# Side-chain swaps in a minibinder against TsaE

The surface this 88-residue minibinder covered on its target, the Bacillota tRNA threonylcarbamoyladenosine biosynthesis protein TsaE, comprised a β-sheet edge, the adjoining sheet face, and nearby loop and helix residues. Every structure here was computed, and every verdict on binding came from a prediction about the interface rather than a measurement.

Target sequence: MKLELITETPQETKNLGEKMGSLSEPNMVWTMSGDLGAGKTTLTQGIARGLGITRTVSSPTFTILKIYQGRLPLYHFDAYRLEGTHQELGFEEMIDGEGLTVIEWPEYMEDLEQTEPLRITLHRLGEDRRRIVLETENEKYAALMEALK

Starting binder: GKIKLSVIFGGNAPEKLGKQLEKVFRKFLDKKKAKKAVKKIRKAVKKVKKPGNAGVFKLLPQLIKMKEFNKMIRKHDLDAEIAVLKPQ

The two are predicted to dock like this:
């Protein structure tokens, strides 16, 4: 399954994230790829808002995992700060969790495909325009994908 | 409520994180549930065969799928932040 969406402004990207977060269900695993400035943070802030999370943390430390309580727990992994060490590591499959798992910089982790995640890729198309590609092999995301069309 | 766990970058980082989690389980869970959660986290730490940050990174998925952990953070409305600090 593949869906491509265009957003024209950062607010549209945040609104998309909010809709996605409101549609999230327990045991979903989303991966998020894109260069710095591609809008990953904006989309993640939207997702958190859609879960009813009132605050996101901006931290200067090497944070690997942040957990926020909303409508579902948000398990936010960020592998960027582990560059150079974790590329040699497999990551155990995320199964049977009670919340939404979001993984930024999944390219620094091995074997994420085994979780059959919803893969989110952000591309810059211009100053404020983004192309957001959603792709998965897992049928459990079919309703989410349909709702976002 | 917020739980903040930090582990110094190094070879025994998974063991250190595991011990911090044991203290958290004993603080928020009753005696029987804490004992069960502690046993599970110790087993998870032993299954991690990689030292340092690599080991911490492999431990975290096992933690978030632990029933005892998830029930604890939901019941007590806890946010959490788990970080690996660079050595100075």
């Amino acid at each position: 399954m593949k869906l491509e969406l265009i957003t024209e402004t950062p607010q549209e990207t945040k609104n998309l994230g909010e809709k996605m977060g409101s549609l999230s269900e327990p045991n979903m695993v989303w991966t998020m790829s894109g260069d710095l400035g591609a809008g990953k943070t904006t989309l993640t802030q939207g997702i958190a808002r859609g879960l009813g999370i009132t605050r996101t943390v901006s931290s200067p430390t090497f944070t690997i995992l942040k957990i926020y309580q909303g409508r579902l727990p948000l398990y936010h992994f960020d592998a960027y700060r582990l560059e150079g060490t974790h590329q040699e590591l497999g990551f155990e499959e995320m199964i049977d969790g009670e919340g939404l798992t979001v993984i930024e910089w999944p390219e620094y982790m091995e074997d994420l495909e085994q979780t059959e995640p919803l893969r989110i890729t952000l591309h810059r198309l211009g100053e404020d325009r983004r192309r957001i590609v959603l792709e998965t092999e897992n049928e459990k995301y079919a309703a989410l994908m349909e709702a976002l069309k | 409520g917020k739980i903040k766990l930090s582990v110094i970058f190094g070879g025994n980082a998974p063991e250190k994180l595991g011990k911090q989690l044991e203290k958290v389980f004993r603080k928020f869970l009753d005696k029987k549930k804490a004992k069960k959660a502690v046993k599970k986290i110790r087993k998870a730490v032993k299954k991690v065969k990689k030292p340092g940050n690599a080991g911490v990174f492999k431990l975290l998925p096992q933690l978030i799928k632990m029933k005892e952990f998830n029930k604890m953070i939901r019941k007590h409305d806890l946010d959490a932040e788990i970080a690996v600090l660079k050595p100075q």

Each step made one or two swaps in the best binder so far, called the reference.

## Step 1: L78K

Versus the starting reference, L78K was predicted to be an equally good binder. L78, in the binder's second strand, had hydrogen-bonded to target Q69 through its backbone. Lysine only grazed Q69 and was not kept.

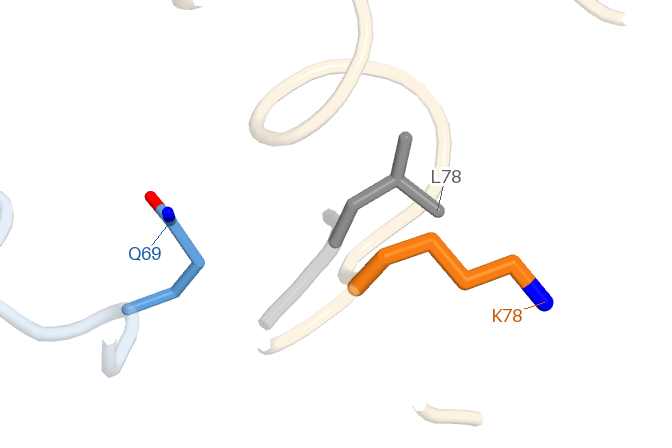
L78K beside target Q69, with the old side chain gray, the new one orange and target residues blue. Here and below, any dashes link polar atoms that lie close in one sampled model; the discussion ignores those that don't recur across predictions.

## Step 2: K58A and L60Y

With K58A and L60Y, the modelled complex seemed more loosely bound. In binder helix 3, K58 had only brushed target G90, whereas L60 had nestled against I64, L65 and F77. Tyrosine may have been too bulky there, but the rejected pair gave no reliable pose to check.

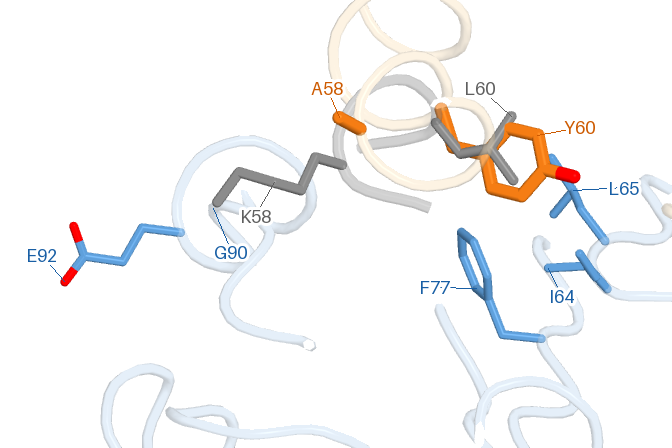
L60Y and K58A near target I64, L65, F77 and G90.

## Step 3: K2S

Predicted binding after K2S was about the same. K2, in the binder's first strand, had no lasting target contact, and serine merely skimmed target R55. The reference stood.

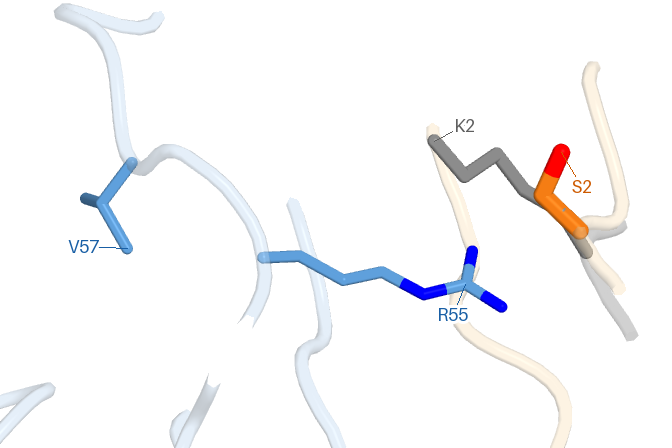
K2S near target R55 and V57.

## Step 4: F57V and I64Q

Under F57V and I64Q, the interface was expected to weaken. In helix 3, F57 had lain against target I64, A79, L82, F91 and M109, and binder I64 against target Y75, F77 and M94. Shrinking one and making the other polar plausibly cost hydrophobic burial, though no trustworthy pose emerged. Both were dropped.

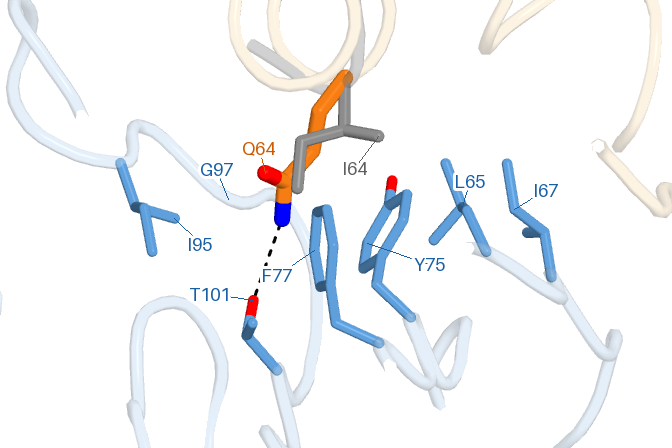
Binder I64Q among target L65, I67, Y75 and F77.

## Step 5: K50E

All told, K50E was predicted to bind about as well as the reference. The loop lysine's hydrogen bond to the backbone of target E88 disappeared, and glutamate found no steady partner, suggesting that bond mattered little. K50 stayed.

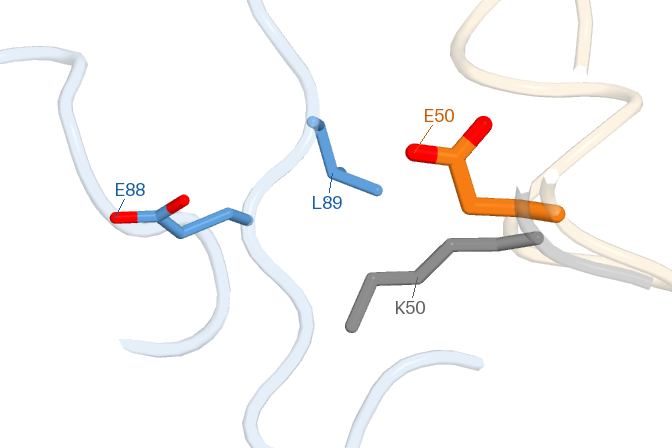
K50E beside target E88 and L89.

## Step 6: P61F and K65R

Computed binding after P61F and K65R was far better than that of the reference, and both helix 3 swaps were carried forward. Proline had touched target F91 and M94; phenylalanine reached F77, F91, I103 and M109. Arginine rested on target D96, where lysine had hardly met E93. Filling a hydrophobic pocket and relieving a helix of proline were plausible reasons, but neither swap was tested alone.

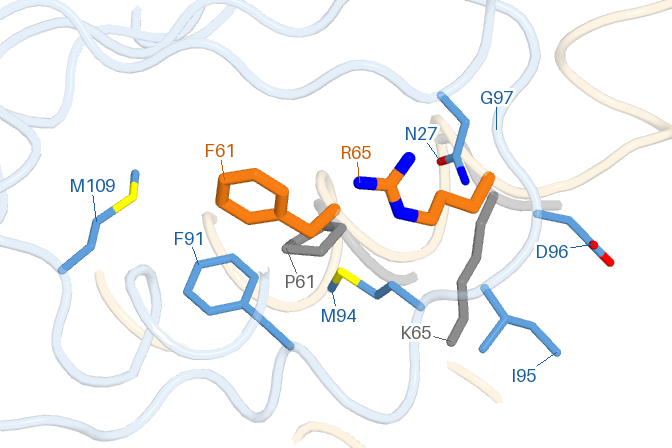
P61F and K65R with target F91, M94, D96 and M109.

## Step 7: A83T

Against the new reference, A83T was a comparable binder in the prediction. Threonine turned alanine's glancing contacts in strand 2 into packing with target F62 and T63, plus a hydrogen bond to T63. That bond may only have replaced one to water, and alanine stayed.

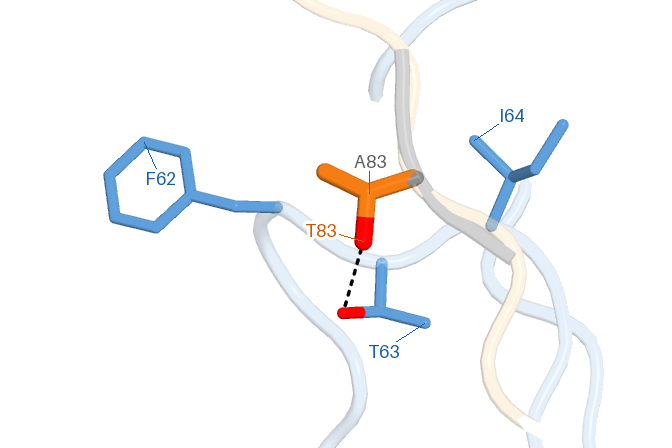
A83T beside target F62, T63 and I64.

## Step 8: A80V

With A80V, the modelled complex seemed more tightly bound, and it became the reference. Both residues paired backbones with target I67 and leaned against it, while binder R65 now gained a salt bridge to target D96. Valine's preference for strands and larger nonpolar surface probably suited this sheet edge.

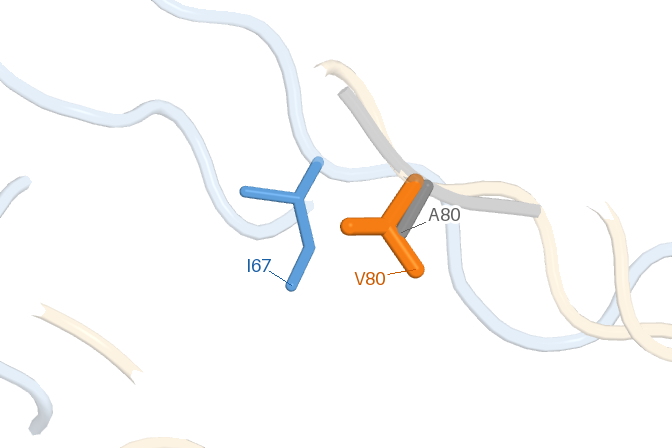
A80V against target I67.

## Step 9: N70Q and V80Q

Predicted binding after N70Q and V80Q was far weaker, so neither was kept. In helix 4, Q70 lost asparagine's hydrogen bond to target Y75 and its contact with E98. Q80 retained the strand pairing but set a polar group beside target I67. Either change could have hurt.

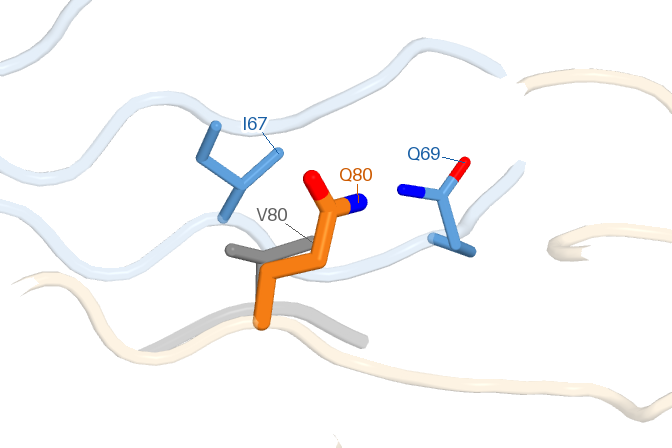
V80Q near target I67 and Q69.

## Step 10: F57A and A83V

Under F57A and A83V, the interface was expected to become much weaker. F57 had spanned target I64, F77, D78, A79, L82 and M109, but alanine reached only L82. Binder position 83 touched target F62 either way, so the missing ring was the likelier cause. The pair was discarded.

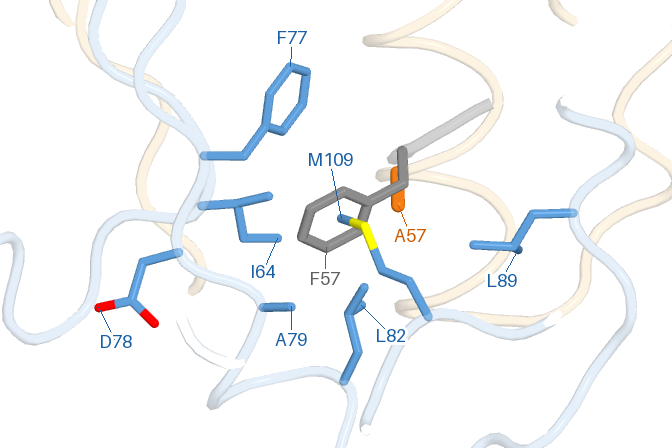
F57A among target I64, F77, L82 and M109.

## Step 11: N53I and K86P

Overall, the variant with N53I and K86P was predicted to bind more strongly, and it became the reference. In helix 3, isoleucine traded a hydrogen bond to the backbone of target R81 for packing against that residue. Just past strand 2, proline settled on target F62, where lysine had only grazed R81. Added nonpolar contact at either site may explain the gain.

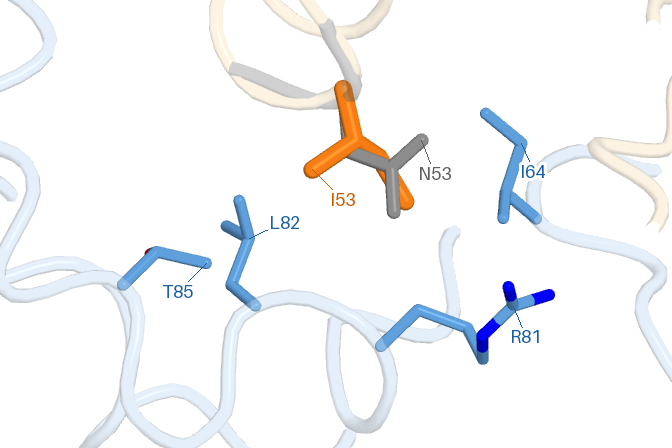
N53I near target I64, R81, L82 and T85.

## Step 12: K2L and S6A

Modelled binding after K2L and S6A was on par with the reference, which stood. Leucine gained contact with target R55, while binder position 6 stayed off the interface. As with K2S, the first strand appeared to matter little.

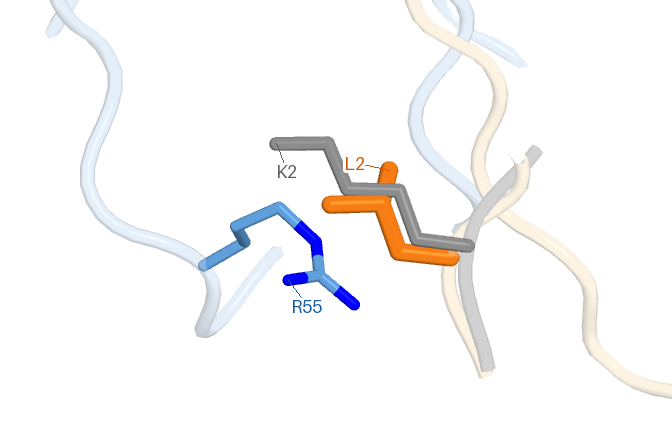
K2L beside target R55.

## Step 13: K50N and V84W

Versus the reference, K50N with V84W was predicted to bind equally well, and neither was adopted. Asparagine hydrogen-bonded to target Q87 instead of E88. Tryptophan preserved valine's backbone pairing with target F62 and its contact with I64, while also lying against R81. The extra bulk seemed tolerated.

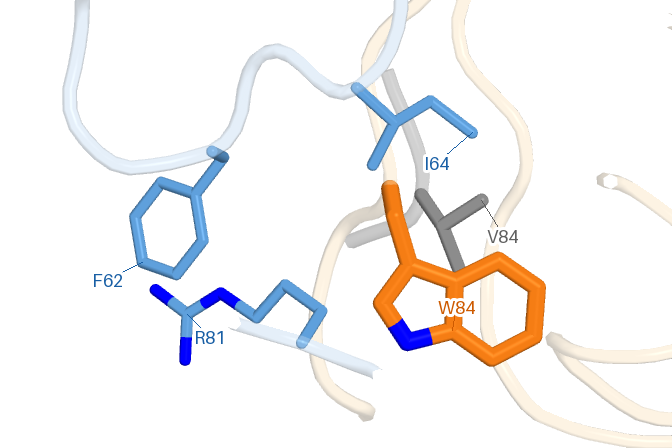
V84W with target F62, I64 and R81.

## Step 14: N70H

With N70H, the computed complex seemed more loosely bound, so asparagine stayed. Histidine kept the hydrogen bond to target Y75 and the contact with E98, and even added packing against Y75. Binder K47 lost its salt bridge to target E93, but the local contacts did not explain the decline.

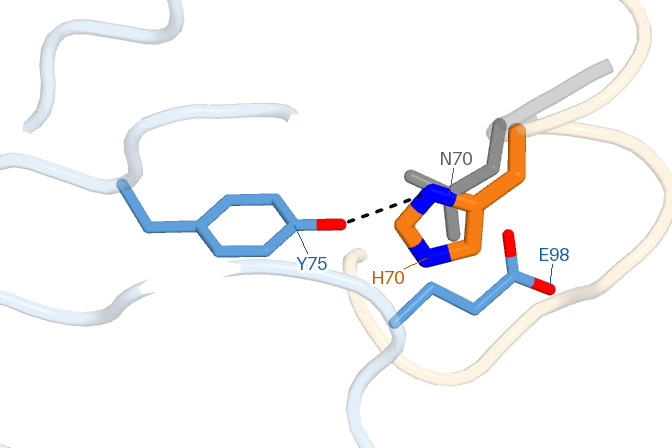
N70H beside target Y75 and E98.

## Step 15: V80N

Predicted binding after V80N was far weaker, and valine was retained. Asparagine still paired with and touched target I67, although binder I73 lost its contact there. Burying an amide against a nonpolar side chain was probably costly, consistent with the glutamine variant and with valine outdoing alanine.

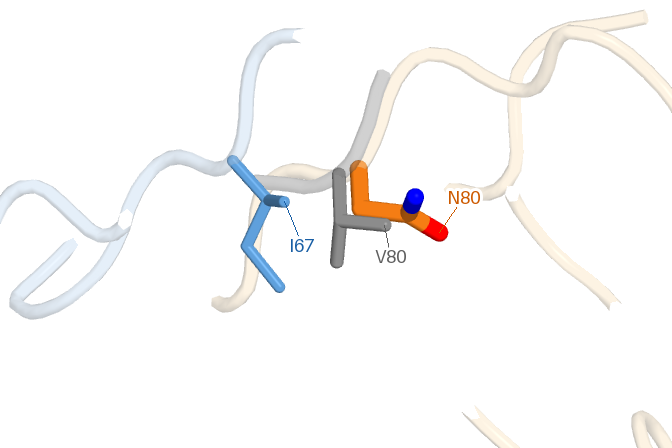
V80N against target I67.

## Step 16: D77Y and E81P

Under D77Y and E81P, the interface was expected to weaken, and both were dropped. Tyrosine gave up the binder loop's salt bridge to target R55. Proline lost glutamate's hydrogen bond to target T63, scarcely reached K66, and may have distorted strand 2. Their shares of the loss could not be separated.

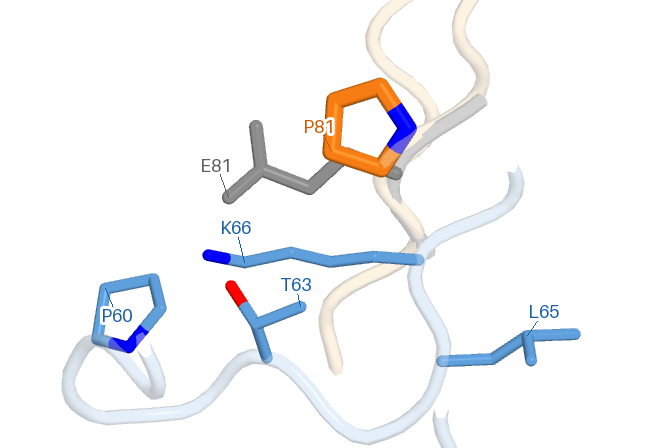
E81P near target T63, L65 and K66.

## Step 17: I73K

All told, I73K was predicted to bind more weakly, leaving the reference unchanged. Like isoleucine, this helix 4 lysine touched target I67, and it added a hydrogen bond to Q69. That bond apparently did not repay placing a charge beside a nonpolar patch.

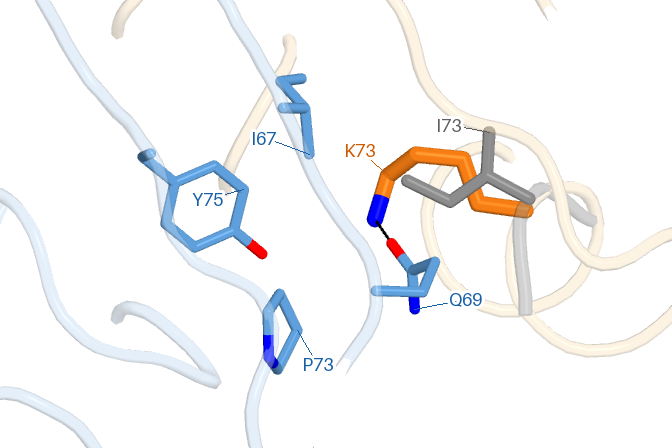
I73K among target I67, Q69 and Y75.

## The resulting design

The best design carried N53I, P61F, K65R, A80V and K86P. It was predicted to bind far better than the start, with a confidently modelled interface.

Final binder: GKIKLSVIFGGNAPEKLGKQLEKVFRKFLDKKKAKKAVKKIRKAVKKVKKPGIAGVFKLLFQLIRMKEFNKMIRKHDLDVEIAVLPPQ

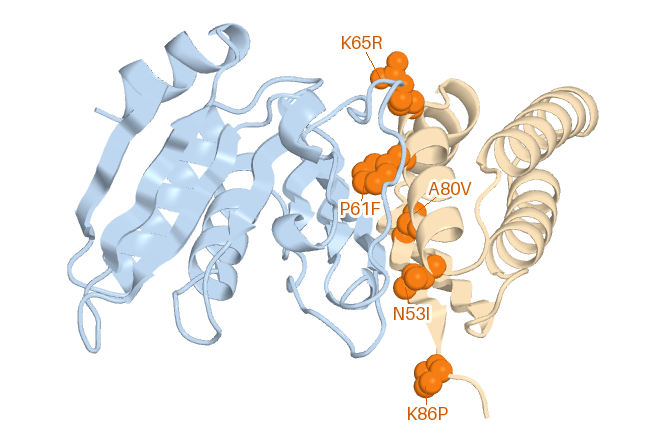
The final complex, with the target pale blue, the binder pale orange and side chains that differ from the start as orange spheres.

## What TsaE wants from a binder

The predictions favored a hydrophobic face on binder helix 3, with aromatic rings at 57 and 61 and aliphatic side chains at 60 and 64, covering the patch around target F77. At its rim, binder I53, R65 and P86 belonged to favored pairs, though none was tested alone.

They also favored a strand, binder residues 80 to 84, paired with the target edge from F62 to I67. Target I67 was best served by nonpolar neighbors, valine at binder position 80 and isoleucine at 73, while asparagine at 70 was the best partner tried for target Y75. Binder positions 2, 6, 50 and 78 tolerated the swaps made.

The predicted changes to avoid were polar or charged residues beside target I67 and larger replacements for binder N70. Paired swaps also argued against shrinking binder F57, enlarging L60, making I64 polar, removing the D77 salt bridge or putting proline within the pairing strand.